Q: How does a binder cover a surface where positively charged side chains lie among exposed aromatic rings? That is the problem at this site on an NlpC/P60 domain-containing protein from a Deltaproteobacteria bacterium.

The target is: MSSIGCCLFYGCAPVQPLTAPSARTKPDAAFVDPADFHKIRALLYQQVEVWKGVPYRLGGLSKKGIDCSGFVYMTYLNQFNIRLPRSTYQQSQIGDHVFQHDLSAGDLVFFRIGYSTRHVGIYLENGLFAHASKSRGVMVSRLQDAYWSKRYWKAKRIKIDRL

The starting helical minibinder is: SAYERELRRLRREQRNLGREYRYLERRRRRRAREQGRPPDDPSEEDLRQLREYYADVAEFLRQLDRFAAYYSPAGIAARAARAQ

Predicted complex (target, then binder):
């Protein structure tokens, strides 16, 4: 399995229903105001300062312990009054796709850390993302570090209407 | 380059999807043995995992479409026009 096309032909396929492609939705051609990005970034750093060092706990949602999707959930609720789905898988299914080179503050970044195990964080700036690390709790890491770059899966953008 | 980085990521995801399918099949067979079920009688958990897997395959196919569109001549031209 060395090419993008091979997996889809070579014995991998129970039939998958293709979701109807959305009607060509007009992409949001208007980017968020640069002042809004600064505000979003500031709010994200405020959240990081409040939660930094909180230990990891699977299923956790408090200062006693929090998991990766829990940190994303609490951040979006606390800073943007937006209620996201609770699980990493569900969070990976919402929002608009973002290429890695187009990442902006608030974008969700997803990783594969095992065959079916996923991880999620929130992009800040300059390759930095905030997340609840299993080994170190809530912290900031770099996408360019070998561990994270090798495990990068995809990114999603949640619409943030009001700050 | 951003093109080469994204192409490497897509190739990695294709390999990951193949590995995940084989993992899910091994896990399904293991659970069937532990529960005394025939190997061709998947549980509700097995079915949920399989549905989630195929949703990820559909997402991968959409990422291929987006990659092709973004790096097509029309996509390149559109971005060049916007940069001016």
């Amino acid at each position: 399995m060395s090419s993008i096309g091979c997996c889809l032909f070579y014995g991998c396929a129970p039939v998958q229903p293709l979701t109807a492609p959305s009607a060509r939705t007009k992409p949001d051609a208007a980017f968020v105001d640069p002042a809004d990005f600064h505000k979003i970034r500031a709010l994200l750093y405020q959240q990081v300062e409040v939660w930094k060092g909180v230990p990891y706990r699977l299923g956790g949602l408090s200062k006693k312990g929090i998991d990766c999707s829990g940190f994303v959930y609490m951040t979006y609720l606390n800073q943007f009054n937006i209620r996201l789905p609770r699980s990493t898988y569900q969070q990976s299914q919402i929002g608009d796709h973002v290429f890695q080179h187009d990442l902006s503050a608030g974008d969700l970044v997803f990783f594969r850390i095992g065959y079916s195990t996923r991880h999620v964080g929130i992009y800040l700036e300059n390759g930095l993302f905030a997340h609840a690390s299993k080994s170190r709790g809530v912290m900031v890491s770099r996408l360019q570090d070998a561990y994270w770059s090798k495990r990068y899966w995809k990114a999603k953008r949640i619409k943030i209407d009001r700050l | 380059s951003a093109y080469e980085r994204e192409l490497r990521r897509l190739r990695r995801e294709q390999r990951n999807l193949g590995r995940e399918y084989r993992y899910l099949e091994r896990r399904r067979r293991r659970r069937a043995r532990e529960q005394g079920r025939p190997p061709d009688d998947p549980s509700e958990e097995d079915l949920r995992q399989l549905r989630e897997y195929y949703a990820d395959v559909a997402e991968f196919l959409r990422q291929l479409d987006r990659f092709a569109a973004y790096y097509s001549p029309a996509g390149i031209a559109a971005r060049a026009a916007r940069a001016q």

A: Charges need partners or water, while rings offer surfaces to rest against. All structures and effects on binding described here are computed, not measured in a laboratory. Each candidate is compared with the template, the best design so far.

Q: What does D56L do in the binder's second helix?

A: It is predicted to be harmful. D56 forms a salt bridge with target R118 and rests against target W153. Leucine cannot pair with a charge, but the candidate has no reliable placement to show its contacts.

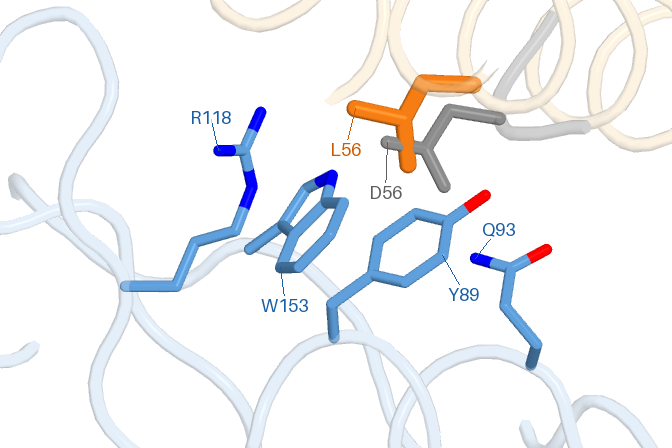
D56L is shown with the old side chain gray, the new one orange, and target Y89, Q93, R118 and W153 blue. Throughout, dashed lines are the polar contacts of just the one model drawn; the text counts only contacts that most of the models share.

Q: And A2D, in the first helix?

A: This is predicted to be very helpful, and it enters the template. Both side chains touch target H101. The binder shifts, but that unchanged contact does not explain the gain.

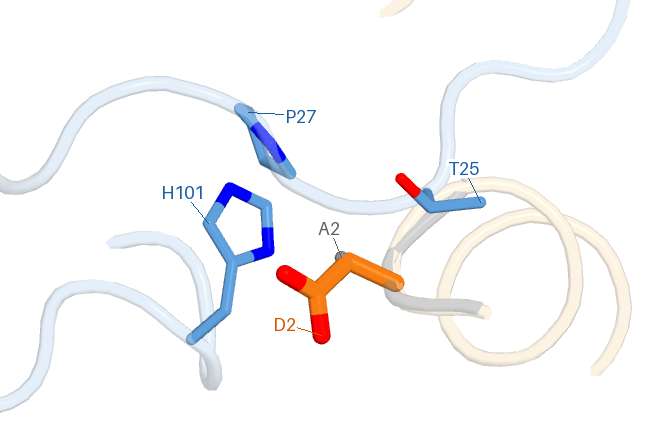
A2D is shown with target T25, P27 and H101.

Q: What about D56E?

A: The prediction is strongly harmful. Glutamate keeps the contacts with target R118 and W153 and adds a salt bridge to target R112. However, the binder moves, and its E20 loses a hydrogen bond to target S116. The extra length may disturb the surrounding fit.

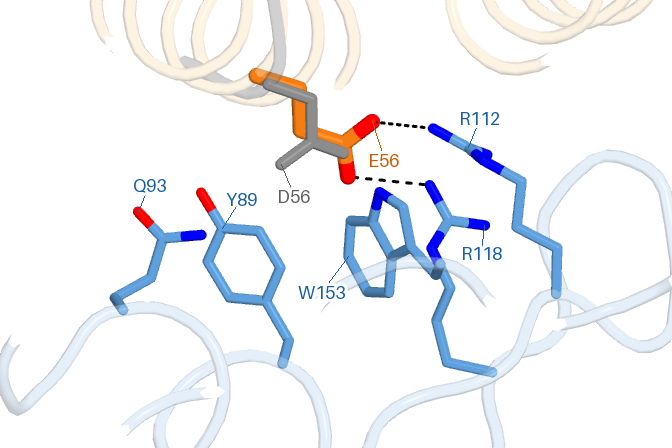
D56E appears beside target R112, R118 and W153.

Q: How do S1Q, at the binder's tip, and E52D, in its second helix, fare?

A: Together they are predicted to be very harmful. Position 1 makes no lasting contact either way. D52 still touches target Y89 and adds a backbone hydrogen bond to it, but the binder shifts and its E20 bond to target S116 disappears. Neither mutation can be blamed alone.

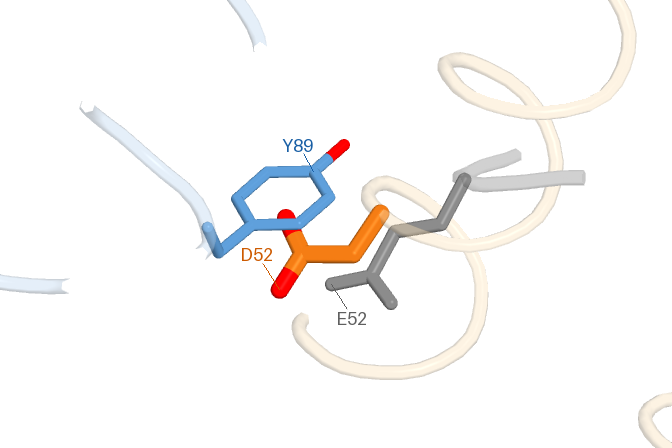
E52D is drawn with target Y89.

Q: What of Y53H in the second helix with R82E in the third?

A: The pair is expected to be very harmful, leaving the binder's placement uncertain. Y53 has no steady target contact and R82 only grazes target F31, so the contacts offer little explanation.

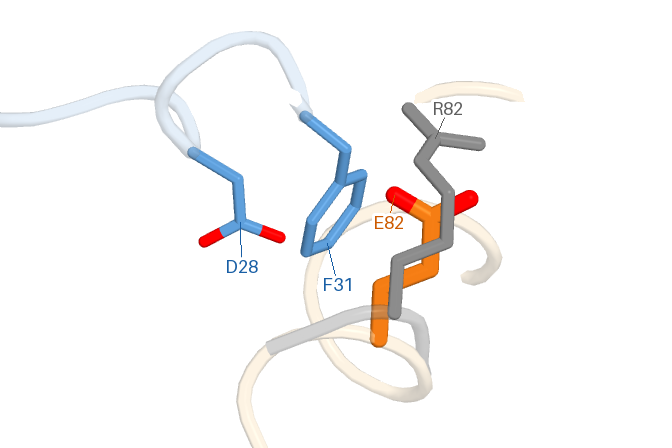
R82E is overlaid on the earlier pose near target D28 and F31.

Q: And R22L in the first helix with Y71W in the second?

A: These are predicted to be harmful. Neither residue at 22 engages the target, and W71 loses tyrosine's faint touch on target H101. The binder shifts and its D56 gains a salt bridge to target R112, so the cause is unclear.

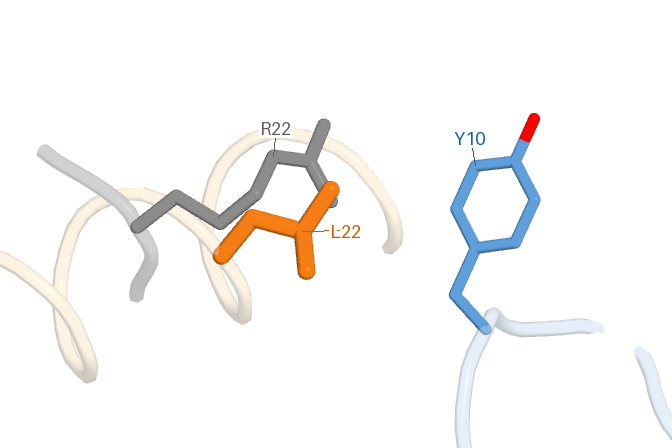
R22L is shown with target Y10.

Q: What happens with R9N in the first helix and R66H in the second?

A: The combination is predicted to be helpful, and both join the template. N9 stays against target Y152 and trades arginine's hydrogen bond to the target W153 backbone for one to target Q100. Where R66 simply leans on target H97, H66 hydrogen-bonds to it and touches target F99.

As the binder moves, its R5 reaches target Q100 and its E6 bonds to the backbone of target Q100 and H101. Binder R12 releases target K150, and binder E20 loses its bond to target S116. Shorter side chains may seat the helices better against the target's H97 to H101 loop, though their separate effects are unknown.

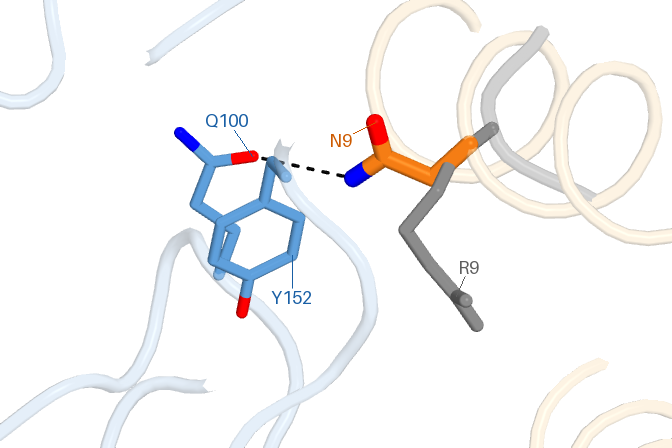
R9N appears with target Q100 and Y152.

Q: How about R5N, in the first helix, with H66M?

A: They are predicted to be harmless but no improvement, so the template stays. N5 loses target Q100, while M66 touches target H97 without the hydrogen bond or the contact with target F99. Binder E6 loses its bonds to target H101 and binder F67 leaves target F99, but binder Y71 bonds to target H101, perhaps compensating.

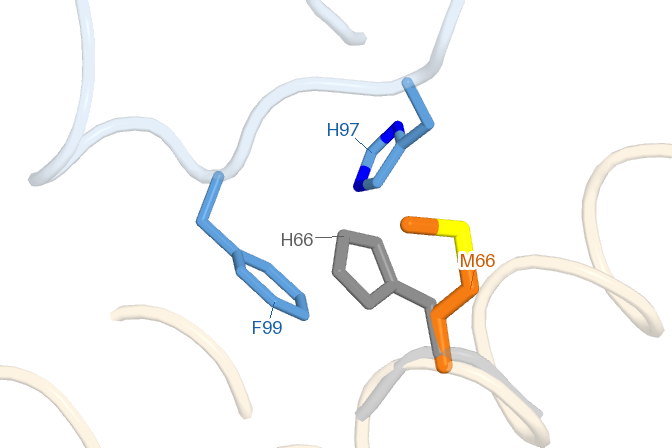
H66M is drawn with target H97 and F99.

Q: What does E59D do in the second helix?

A: Its predicted effect is neutral, and it is not adopted. Either acid forms salt bridges with target K154 and K156, suggesting that both lengths fit. The shifted binder also brings its A55 against target Y89 and its Q63 against target K154.

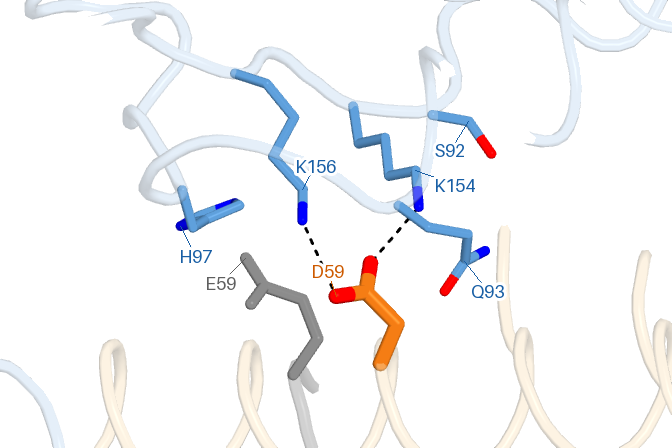
E59D is shown near target H97, K154 and K156.

Q: And R29P, in the first helix?

A: Proline here is predicted to be very harmful. Neither residue holds the target, yet the binder shifts and loses contacts with target Q100, H101 and Y152. Proline lacks the backbone hydrogen that a helix needs, so it probably distorts this one.

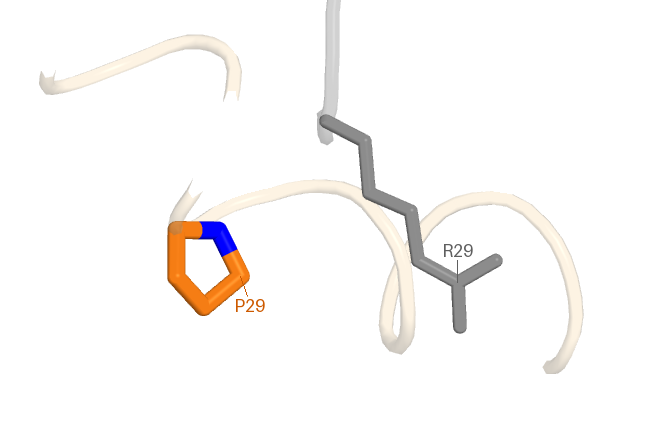
R29P is shown with no target residue close enough to draw.

Q: What about E6L with R29N, in that same helix?

A: A strongly harmful effect is predicted, with no dependable binding arrangement. E6 lies against target F99, Q100 and H101 and hydrogen-bonds to the latter two, which leucine's side chain cannot do. That is a plausible cause, although R29N, at a position without steady contacts, may contribute.

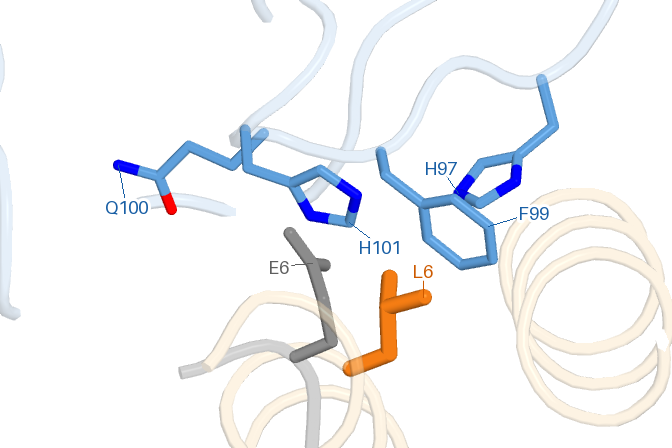
E6L is overlaid on the earlier pose beside target F99, Q100 and H101.

Q: How does D56T fare together with E59D?

A: This candidate is predicted to be helpful and becomes the template. T56 stays on target W153 but gives up salt bridges to target R112 and R118. D59 keeps both lysine partners and hydrogen-bonds to target H97, as binder H66 loses that bond. Binder E20 gains contacts with target Y115 and S116, while binder Y70 leaves target H101.

Since E59D alone is neutral, threonine appears to matter, by itself or in combination. Considering leucine and glutamate too, position 56 may need a short polar side chain more than a charge.

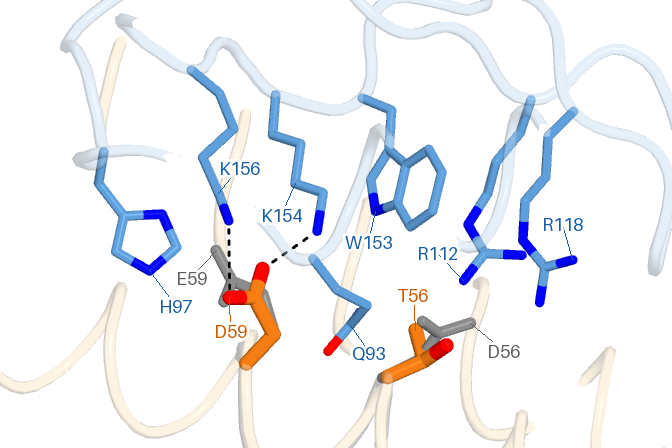
D56T and E59D appear with target H97, R112, R118, W153, K154 and K156.

Q: What does E13V do in the first helix?

A: It is predicted to be very harmful. Valine still touches target W153 but loses glutamate's hydrogen bond to it and the salt bridge to target R112. The binder shifts, shedding contacts with target Q100 and H101, so E13 likely helps position the helix.

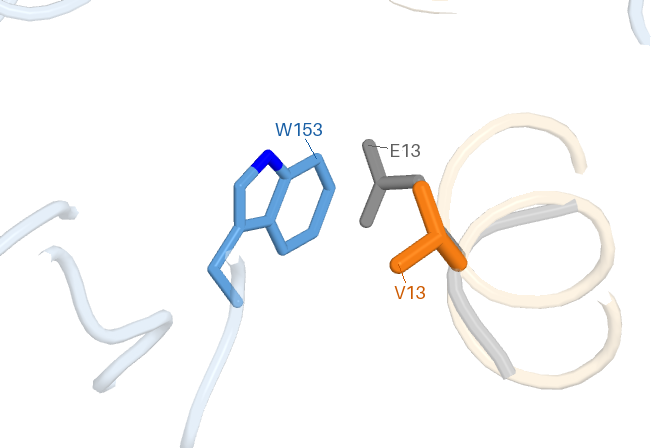
E13V is drawn with target W153.

Q: And R12N with E20P, also in the first helix?

A: The modelled outcome is very harmful, and the binder cannot be placed reliably. In the template, R12 bonds to the target Y152 backbone, while E20 pairs with target R112 and R118 and contacts target Y115 and S116. Losing these, or kinking the helix with proline, could be responsible.

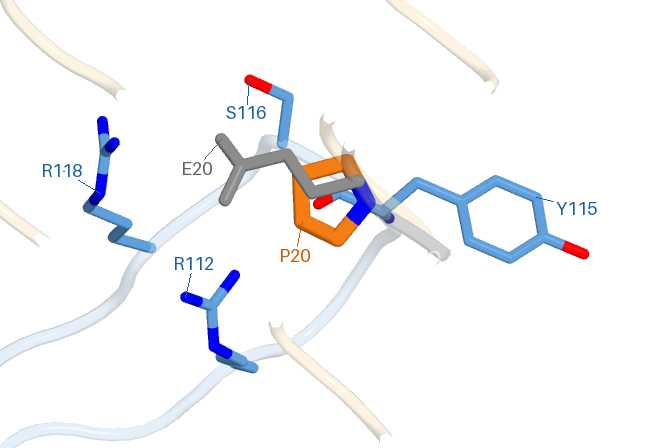
E20P is overlaid on the earlier pose with target R112, Y115, S116 and R118.

Q: What of E52V and L61M in the second helix?

A: They are predicted to be harmful. V52 touches target Y89 as glutamate does, and position 61 has no steady contact either way. Binder E20 loses its touch on target Y115, but the contacts single out neither mutation.

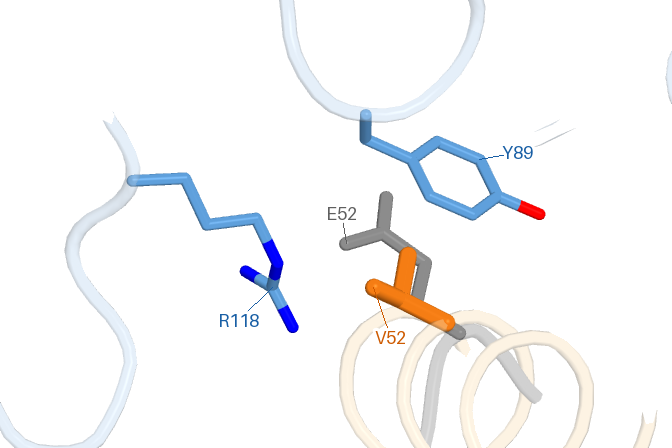
E52V appears with target Y89 and R118.

Q: How about N16A in the first helix with Q63R in the second?

A: This pair is expected to be strongly harmful. N16 rests on target R112, and Q63 on target H97 and K154. Neither replacement keeps a steady contact, and the binder docks differently. Alanine may be too short, or arginine may be repelled by the target's lysines.

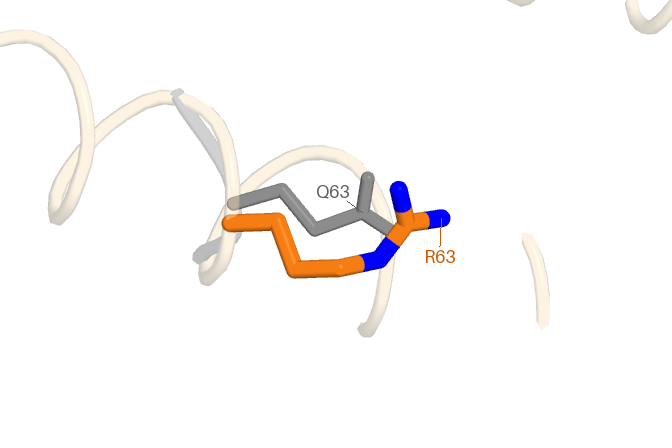
Q63R is shown with no target residue close enough to draw.

Q: Which design is best overall?

A: The template carrying A2D, R9N, D56T, E59D and R66H is predicted to bind far better than the start, with a confidently modelled interface.

Its sequence is: SDYERELRNLRREQRNLGREYRYLERRRRRRAREQGRPPDDPSEEDLRQLREYYATVADFLRQLDHFAAYYSPAGIAARAARAQ

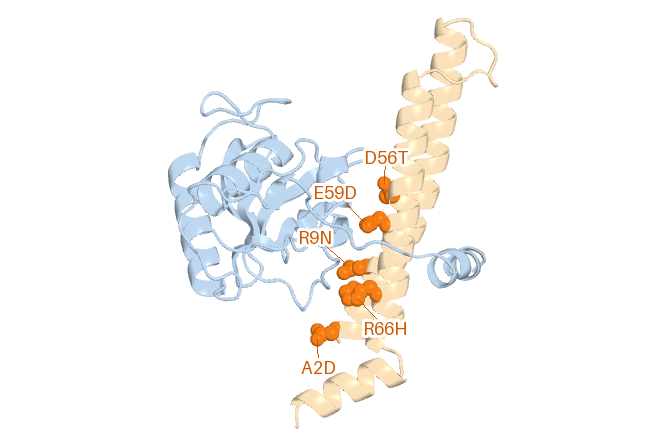
The whole complex shows the target in pale blue and the binder in pale orange, with mutated side chains as orange spheres.

Q: What does this target want from a binder?

A: The predictions favor acids at binder positions 13 and 20 facing the target's arginines, and at 59 facing its lysines. Along the target's H97 to H101 loop, they favor binder D2, a hydrogen-bonding E6, and N9 together with H66. Binder rings Y23, F67 and Y70 cover target Y115 and F99, while a short polar residue at 56 suits target W153.

They argue against leucine or glutamate at 56, proline in the first helix, and replacing hydrogen-bonding acids with nonpolar side chains. An extra salt bridge alone does not ensure a predicted gain.